Substitutions in a minibinder against serine acetyltransferase

Target sequence: MINIDPATLWQIIRAEAEHEAQARPAMQRYFDAYVQRHETFGEAFAALLAADLMRSDATLPDMAAEFSTVIKQTGSDTSAAADVHKIASSNPACPNVLTAFLSFRGIHAIQSHRIAHAHWLAGEKTFAVLLQNWCAKSYNVDIHPAARIGKGLFVDHAMGIVIGETAVVEDEVSMWHGVTLGSTFAEAGDRHPKVRRGATLAAHAIVLGNIEIGEGAVIAAGSVVRTSIPAGMVAAGVPAKIIKAVSGTYAAITAPSSLDR

Starting binder sequence: MTREELDELVSRFLATDDKRELYALGQEAAGLSPDDARYVAKRLARRAREAPSAAERKRIDNSLAWFAASLPTRLMFRIYAEIDQ

The site combines a helical stretch of the target, Thr8 to Ala23, with a patch around its Ile4, His85, Ala88, Ser89 and Val97. The 85-residue binder meets it with helices 2, 4 and 5. Structures and outcomes are computed rather than measured, with each effect resting on how a modelled interface scores. Each variant is compared with the baseline, the best design so far.

1. Q: Binder Gly26, in helix 2, has no steady contact with the target. What does G26A do?

A: Predicted binding is much stronger, and G26A enters the baseline. Ala26 only grazes target His19, while binder Asp61 gains a backbone hydrogen bond with target Gln11. Since alanine favors a helix more than glycine does, a steadier helix 2 may be the reason.

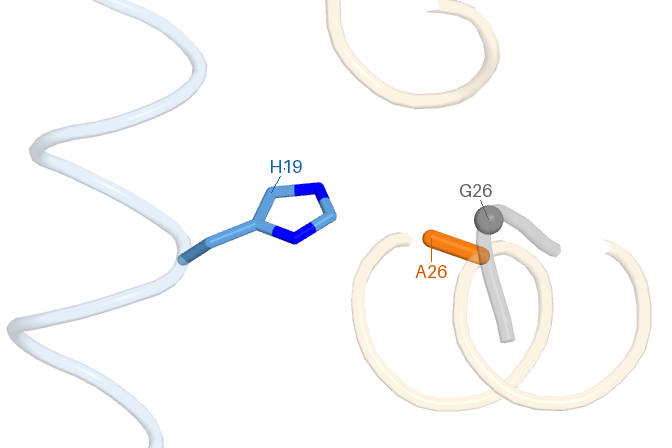
G26A beside target His19, with the old side chain gray, the new one orange and target residues blue. Dashes in these pictures mark polar contacts in a single prediction; the text counts only contacts that most of the models share.

2. Q: Binder Asp61, in helix 4, now has that backbone bond with target Gln11. What if D61R reverses its charge?

A: The score is about level, so Asp61 stays. Arg61 merely brushes target Thr8 and Gln11, suggesting that neither the negative charge nor the bond is essential.

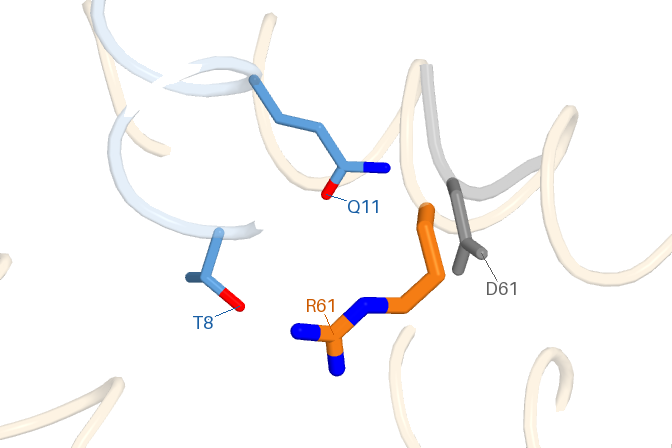
D61R with target Thr8 and Gln11.

3. Q: Binder Ala81, in helix 5, makes no lasting target contact. How does A81E fare?

A: The predicted effect is neutral, and the baseline stands. The longer glutamate reaches target Ile2, but this peripheral contact apparently adds little.

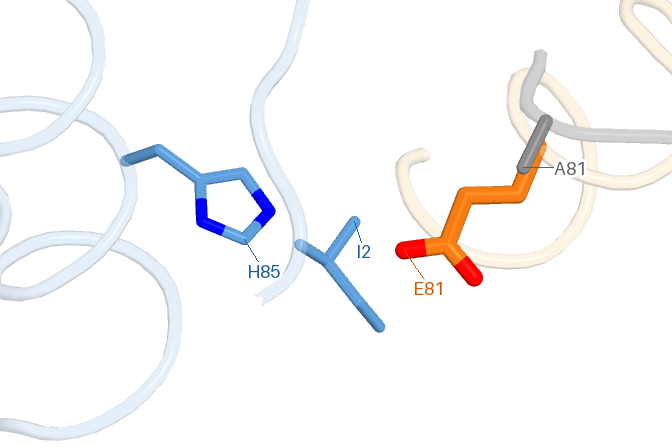
A81E with target Ile2 and His85.

4. Q: Binder Arg20 grazes target Gln22, Tyr23 rests against target His19 and Gln22, Ala65 meets target Gln11, and Ser70 brushes target His19. What comes of R20Y/Y23K/A65G/S70A?

A: The variant is far inferior by the score and is dropped. It cannot be placed confidently on the target. Glycine might loosen helix 4, but no single substitution can be blamed.

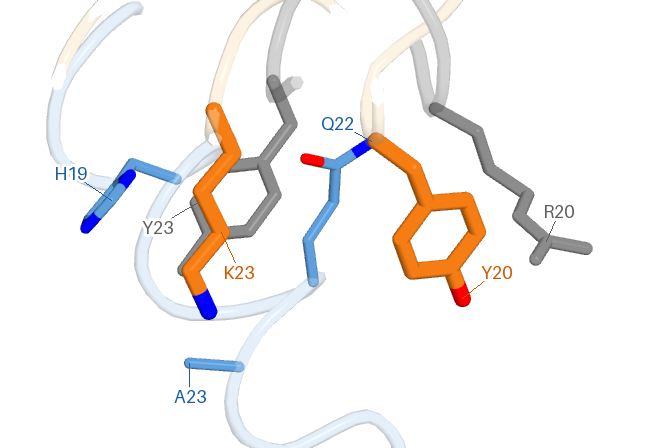
Y23K and R20Y with target His19, Gln22 and Ala23.

5. Q: Binder Arg20, in helix 2, only skims target Gln22. What about R20T alone?

A: Predicted binding is essentially unchanged, and Arg20 stays. Threonine makes the same faint contact, so a long, positive side chain seems unnecessary here.

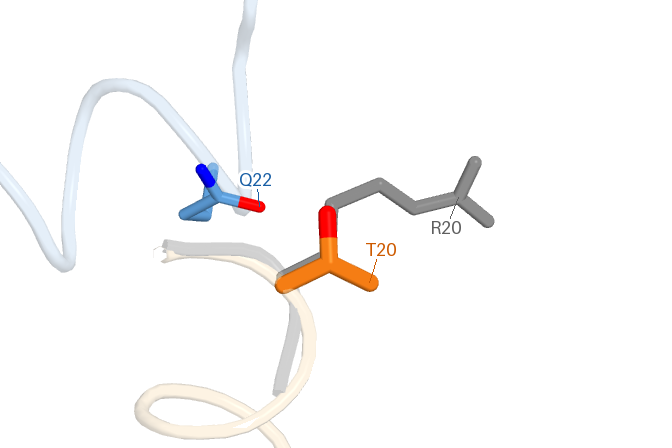
R20T beside target Gln22.

6. Q: Binder Lys19 forms a salt bridge with target Glu18, and Tyr23 lies against target His19 and Gln22. Binder Ala69 meets target Ala15, Glu16 and His19, while Tyr80 covers target Thr8 and Ile12. What follows K19R/Y23Q/A69G/Y80M?

A: The set is predicted to impair binding severely and is discarded. No reliable binding arrangement emerges. Removing two aromatic rings and a closely packed methyl group may cost too much contact, though their shares are unknown.

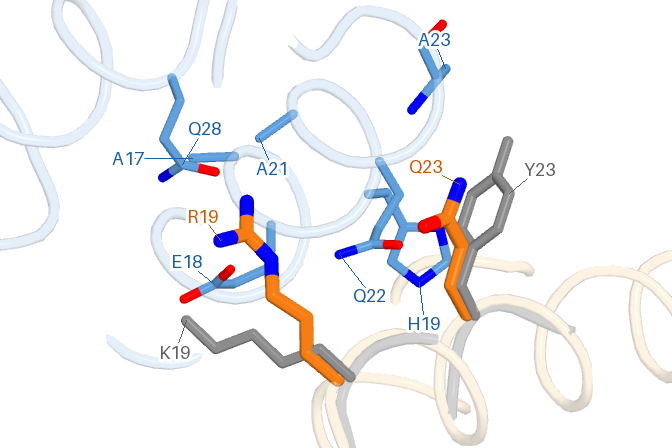
Y23Q and K19R, overlaid on the baseline pose, with target residues including Glu18, His19 and Gln22.

7. Q: Binder Arg20 still sits at the fringe, by target Gln22. What does the hydrophobic R20L do?

A: Predicted binding is weaker, so the baseline holds. Leu20 grazes Gln22 just as arginine and threonine do, and binder Asp61 loses its bond with target Gln11. These contacts do not really explain the decline, since variant 2 loses that bond harmlessly.

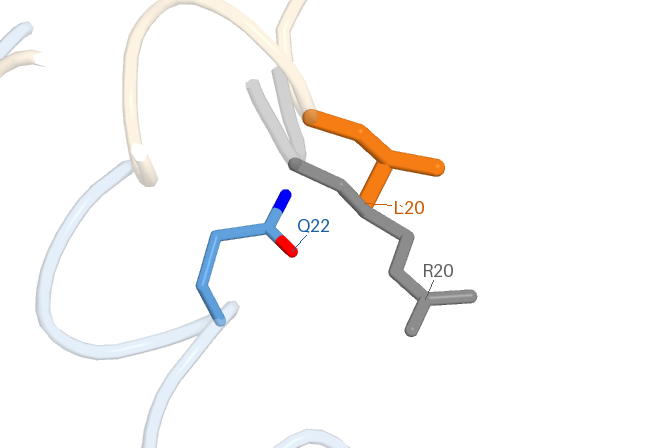
R20L beside target Gln22.

8. Q: Binder Ala65 touches target Gln11, Arg74 hydrogen-bonds to the backbone of target Ser89, and Tyr80 covers target Thr8 and Ile12. Binder Phe77 nestles among target Ile4, Leu9, His85, Ala88, Ser89 and Val97. How does A65N/R74N/F77W/Y80V fare?

A: The predicted effect is strongly negative, and nothing is kept. The binder's placement becomes uncertain. Tryptophan may overfill the largely nonpolar pocket, or the shorter residues at 74 and 80 may fail to reach their partners.

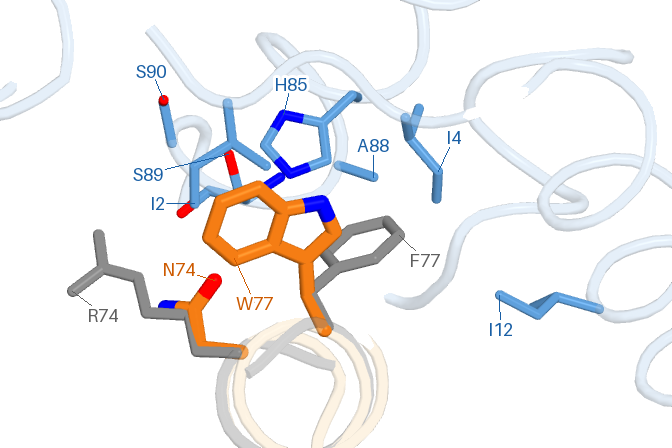
F77W and R74N, overlaid on the baseline pose, with target residues including Ile4, His85, Ala88 and Ser89.

9. Q: Binder Lys19 pairs with target Glu18, Gln27 skims target His19, Ala69 fits against target Ala15, Glu16 and His19, and Thr73 sits on target Ala88. What happens with K19Y/Q27L/A69N/T73M?

A: Predicted binding is far weaker, leaving the baseline as it is. The modelled complex is too uncertain to read contacts from. Crowding at 69 and 73 is plausible, as is the lost charge pair, but neither is isolated.

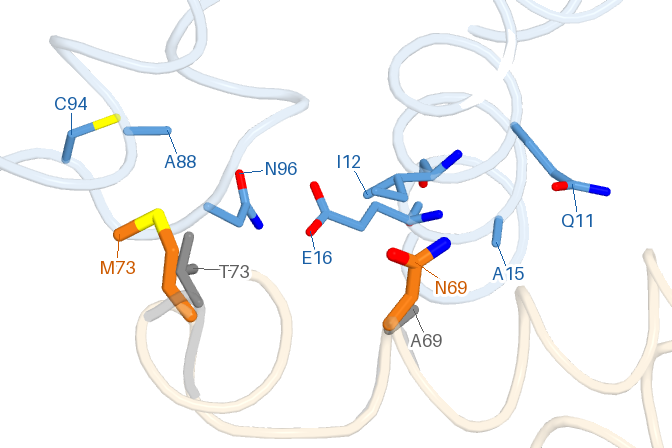
T73M and A69N, overlaid on the baseline pose, with target residues including Ala15, Glu16 and Ala88.

10. Q: Binder Ala26 lightly touches target His19. What does the larger A26I do?

A: It is predicted to impair binding greatly, so alanine stays. Ile26 presses on His19, and binder Trp66 gains contact with target Ala15. However, binder Ala69 loses His19 and Asp61 loses its bond with target Gln11. The branched side chain probably shifts the fit in a space that suits a methyl group.

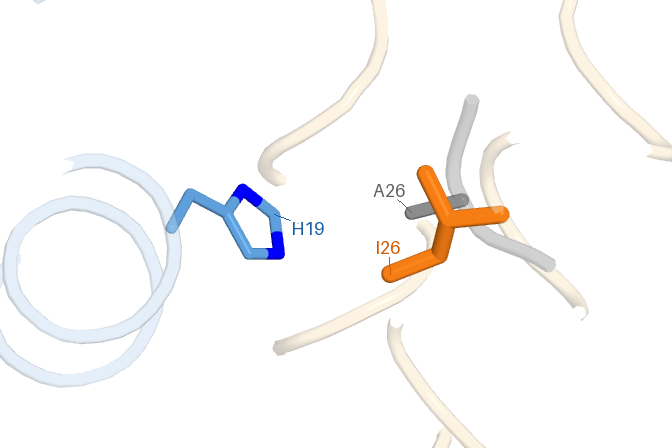
A26I beside target His19.

11. Q: Binder Trp66, in helix 4, lies against target Glu18, His19 and Gln22, with a backbone hydrogen bond to His19. What is the effect of W66H?

A: The variant is superior by the score and becomes the baseline. His66 packs against target Ala15 and Glu18 and hydrogen-bonds to His19. The gain comes although binder Lys19 loses its salt bridge, Asp61 its backbone bond and Ala69 its contact with target His19. A compact, polar ring may suit this partly polar surface better than a bulky one.

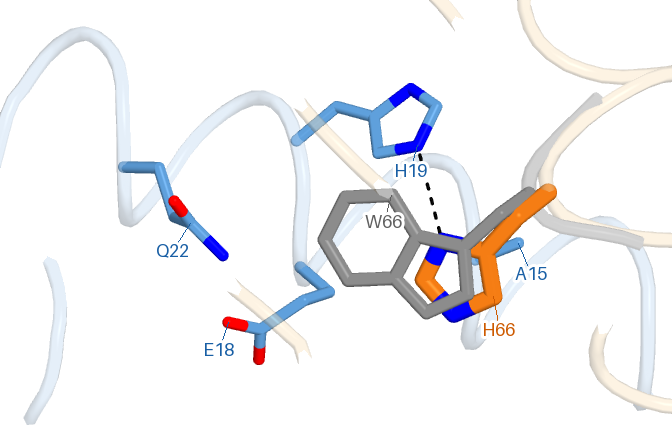
W66H with target Ala15, Glu18, His19 and Gln22.

12. Q: Binder Asp61 now just brushes target Gln11, while Ser63, Ala81 and the loop residue Asp84 have no steady partners. What comes of D61R/S63A/A81E/D84G?

A: The set is predicted to improve binding, and all four substitutions are carried forward. Arg61 hydrogen-bonds to target Thr8 and Glu81 meets target Met1, while Ala63 and Gly84 make no lasting contact. Binder Gln85 now packs against target Ile4 and hydrogen-bonds to the backbone of Asn3 and Asp5, perhaps because glycine frees the tail. D61R and A81E were each neutral on an earlier baseline, and the credit here belongs to the group.

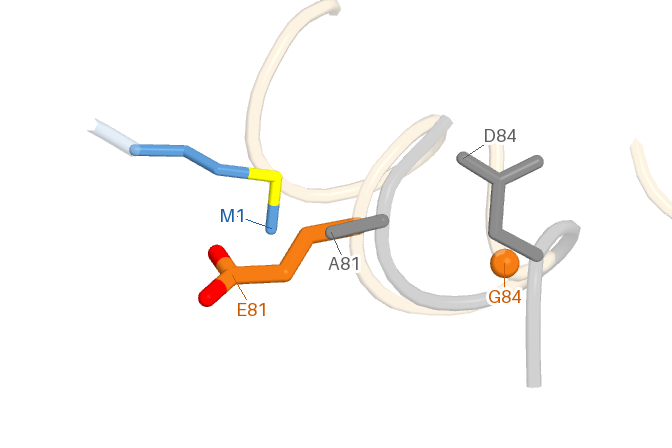
A81E and D84G with target Met1.

13. Q: Binder Ala26 grazes target His19, and His66 bonds to it while touching target Ala15 and Glu18. Binder Arg74 bonds to the target backbone at Ser89, as Gln85 does at Asn3 and Asp5. What does A26H/H66N/R74H/Q85L do?

A: Predicted binding is much weaker, and the set is rejected. His26 gains a hydrogen bond to target His19, but Asn66 only skims target Ala15, His74 rests on target Leu259, and Leu85 grazes target Thr8. New contacts elsewhere, including a bond from binder Asn62 to target Gln11, do not compensate. The lost hydrogen bonds or extra bulk at 26 could be responsible.

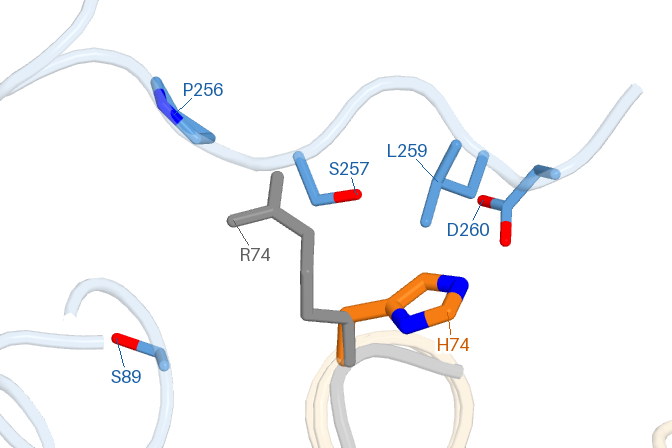
R74H with target residues including Ser89, Leu259 and Asp260.

14. Q: Binder His66 touches target Ala15 and Glu18 and hydrogen-bonds to His19. How does H66Y compare?

A: The predicted effect is negative, so histidine remains. Tyr66 packs against all three residues and, like tryptophan, has a backbone bond with His19. Binder Ala69 regains target His19 and Arg78 meets target Asp260, but Lys19 loses a backbone bond with target Gln22. Both larger rings trail histidine, suggesting that its size and polarity matter more than added packing.

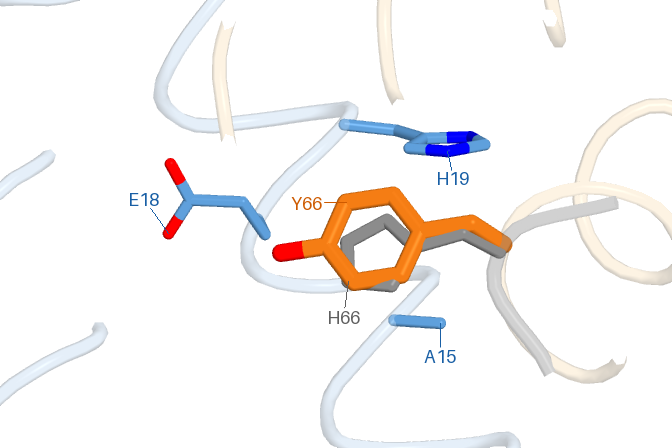
H66Y with target Ala15, Glu18 and His19.

15. Q: Binder Tyr23, in helix 2, lies against target His19 and Gln22. What happens with Y23V?

A: Predicted binding is about the same, and Tyr23 stays. Valine keeps both contacts and adds target Glu18, so an aromatic ring appears dispensable here.

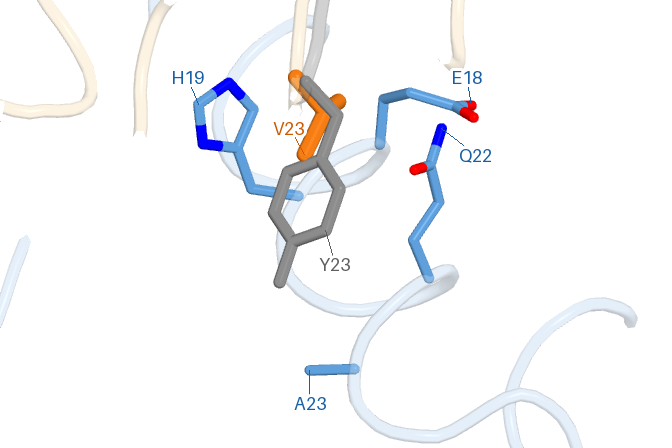
Y23V with target Glu18, His19, Gln22 and Ala23.

The best design overall is variant 12, carrying G26A/D61R/S63A/W66H/A81E/D84G. It is far superior to the start by the score, and its interface is confidently predicted.

Final binder sequence: MTREELDELVSRFLATDDKRELYALAQEAAGLSPDDARYVAKRLARRAREAPSAAERKRIRNALAHFAASLPTRLMFRIYEEIGQ

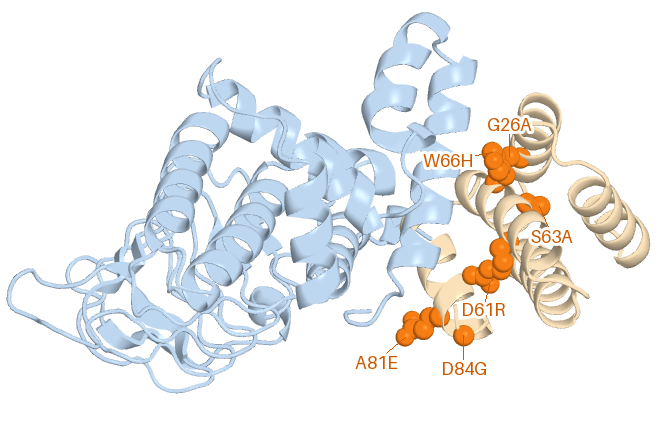
The final complex, with the target pale blue, the binder pale orange and side chains that differ from the start as orange spheres.

What does this target want from a binder? Around target His19, the predictions favor alanine at binder position 26 and a compact, hydrogen-bonding histidine at 66, with either tyrosine or valine at 23. These preferences have the clearest support, since single substitutions test them.

The rest of the modelled interface is supported less directly. Binder Phe77 fills the nonpolar pocket, Met76 and Tyr80 cover target Ile12, and the small Ala65, Ala69 and Thr73 sit close against the target. Polar side chains line the edges: binder Arg74 and Gln85 bond to target backbone, Arg61 bonds to target Thr8, and Lys58 pairs with target Glu39.

The predictions favor avoiding glycine or isoleucine at binder position 26, larger aromatic rings at 66, leucine at 20, and replacing several central contact residues at once.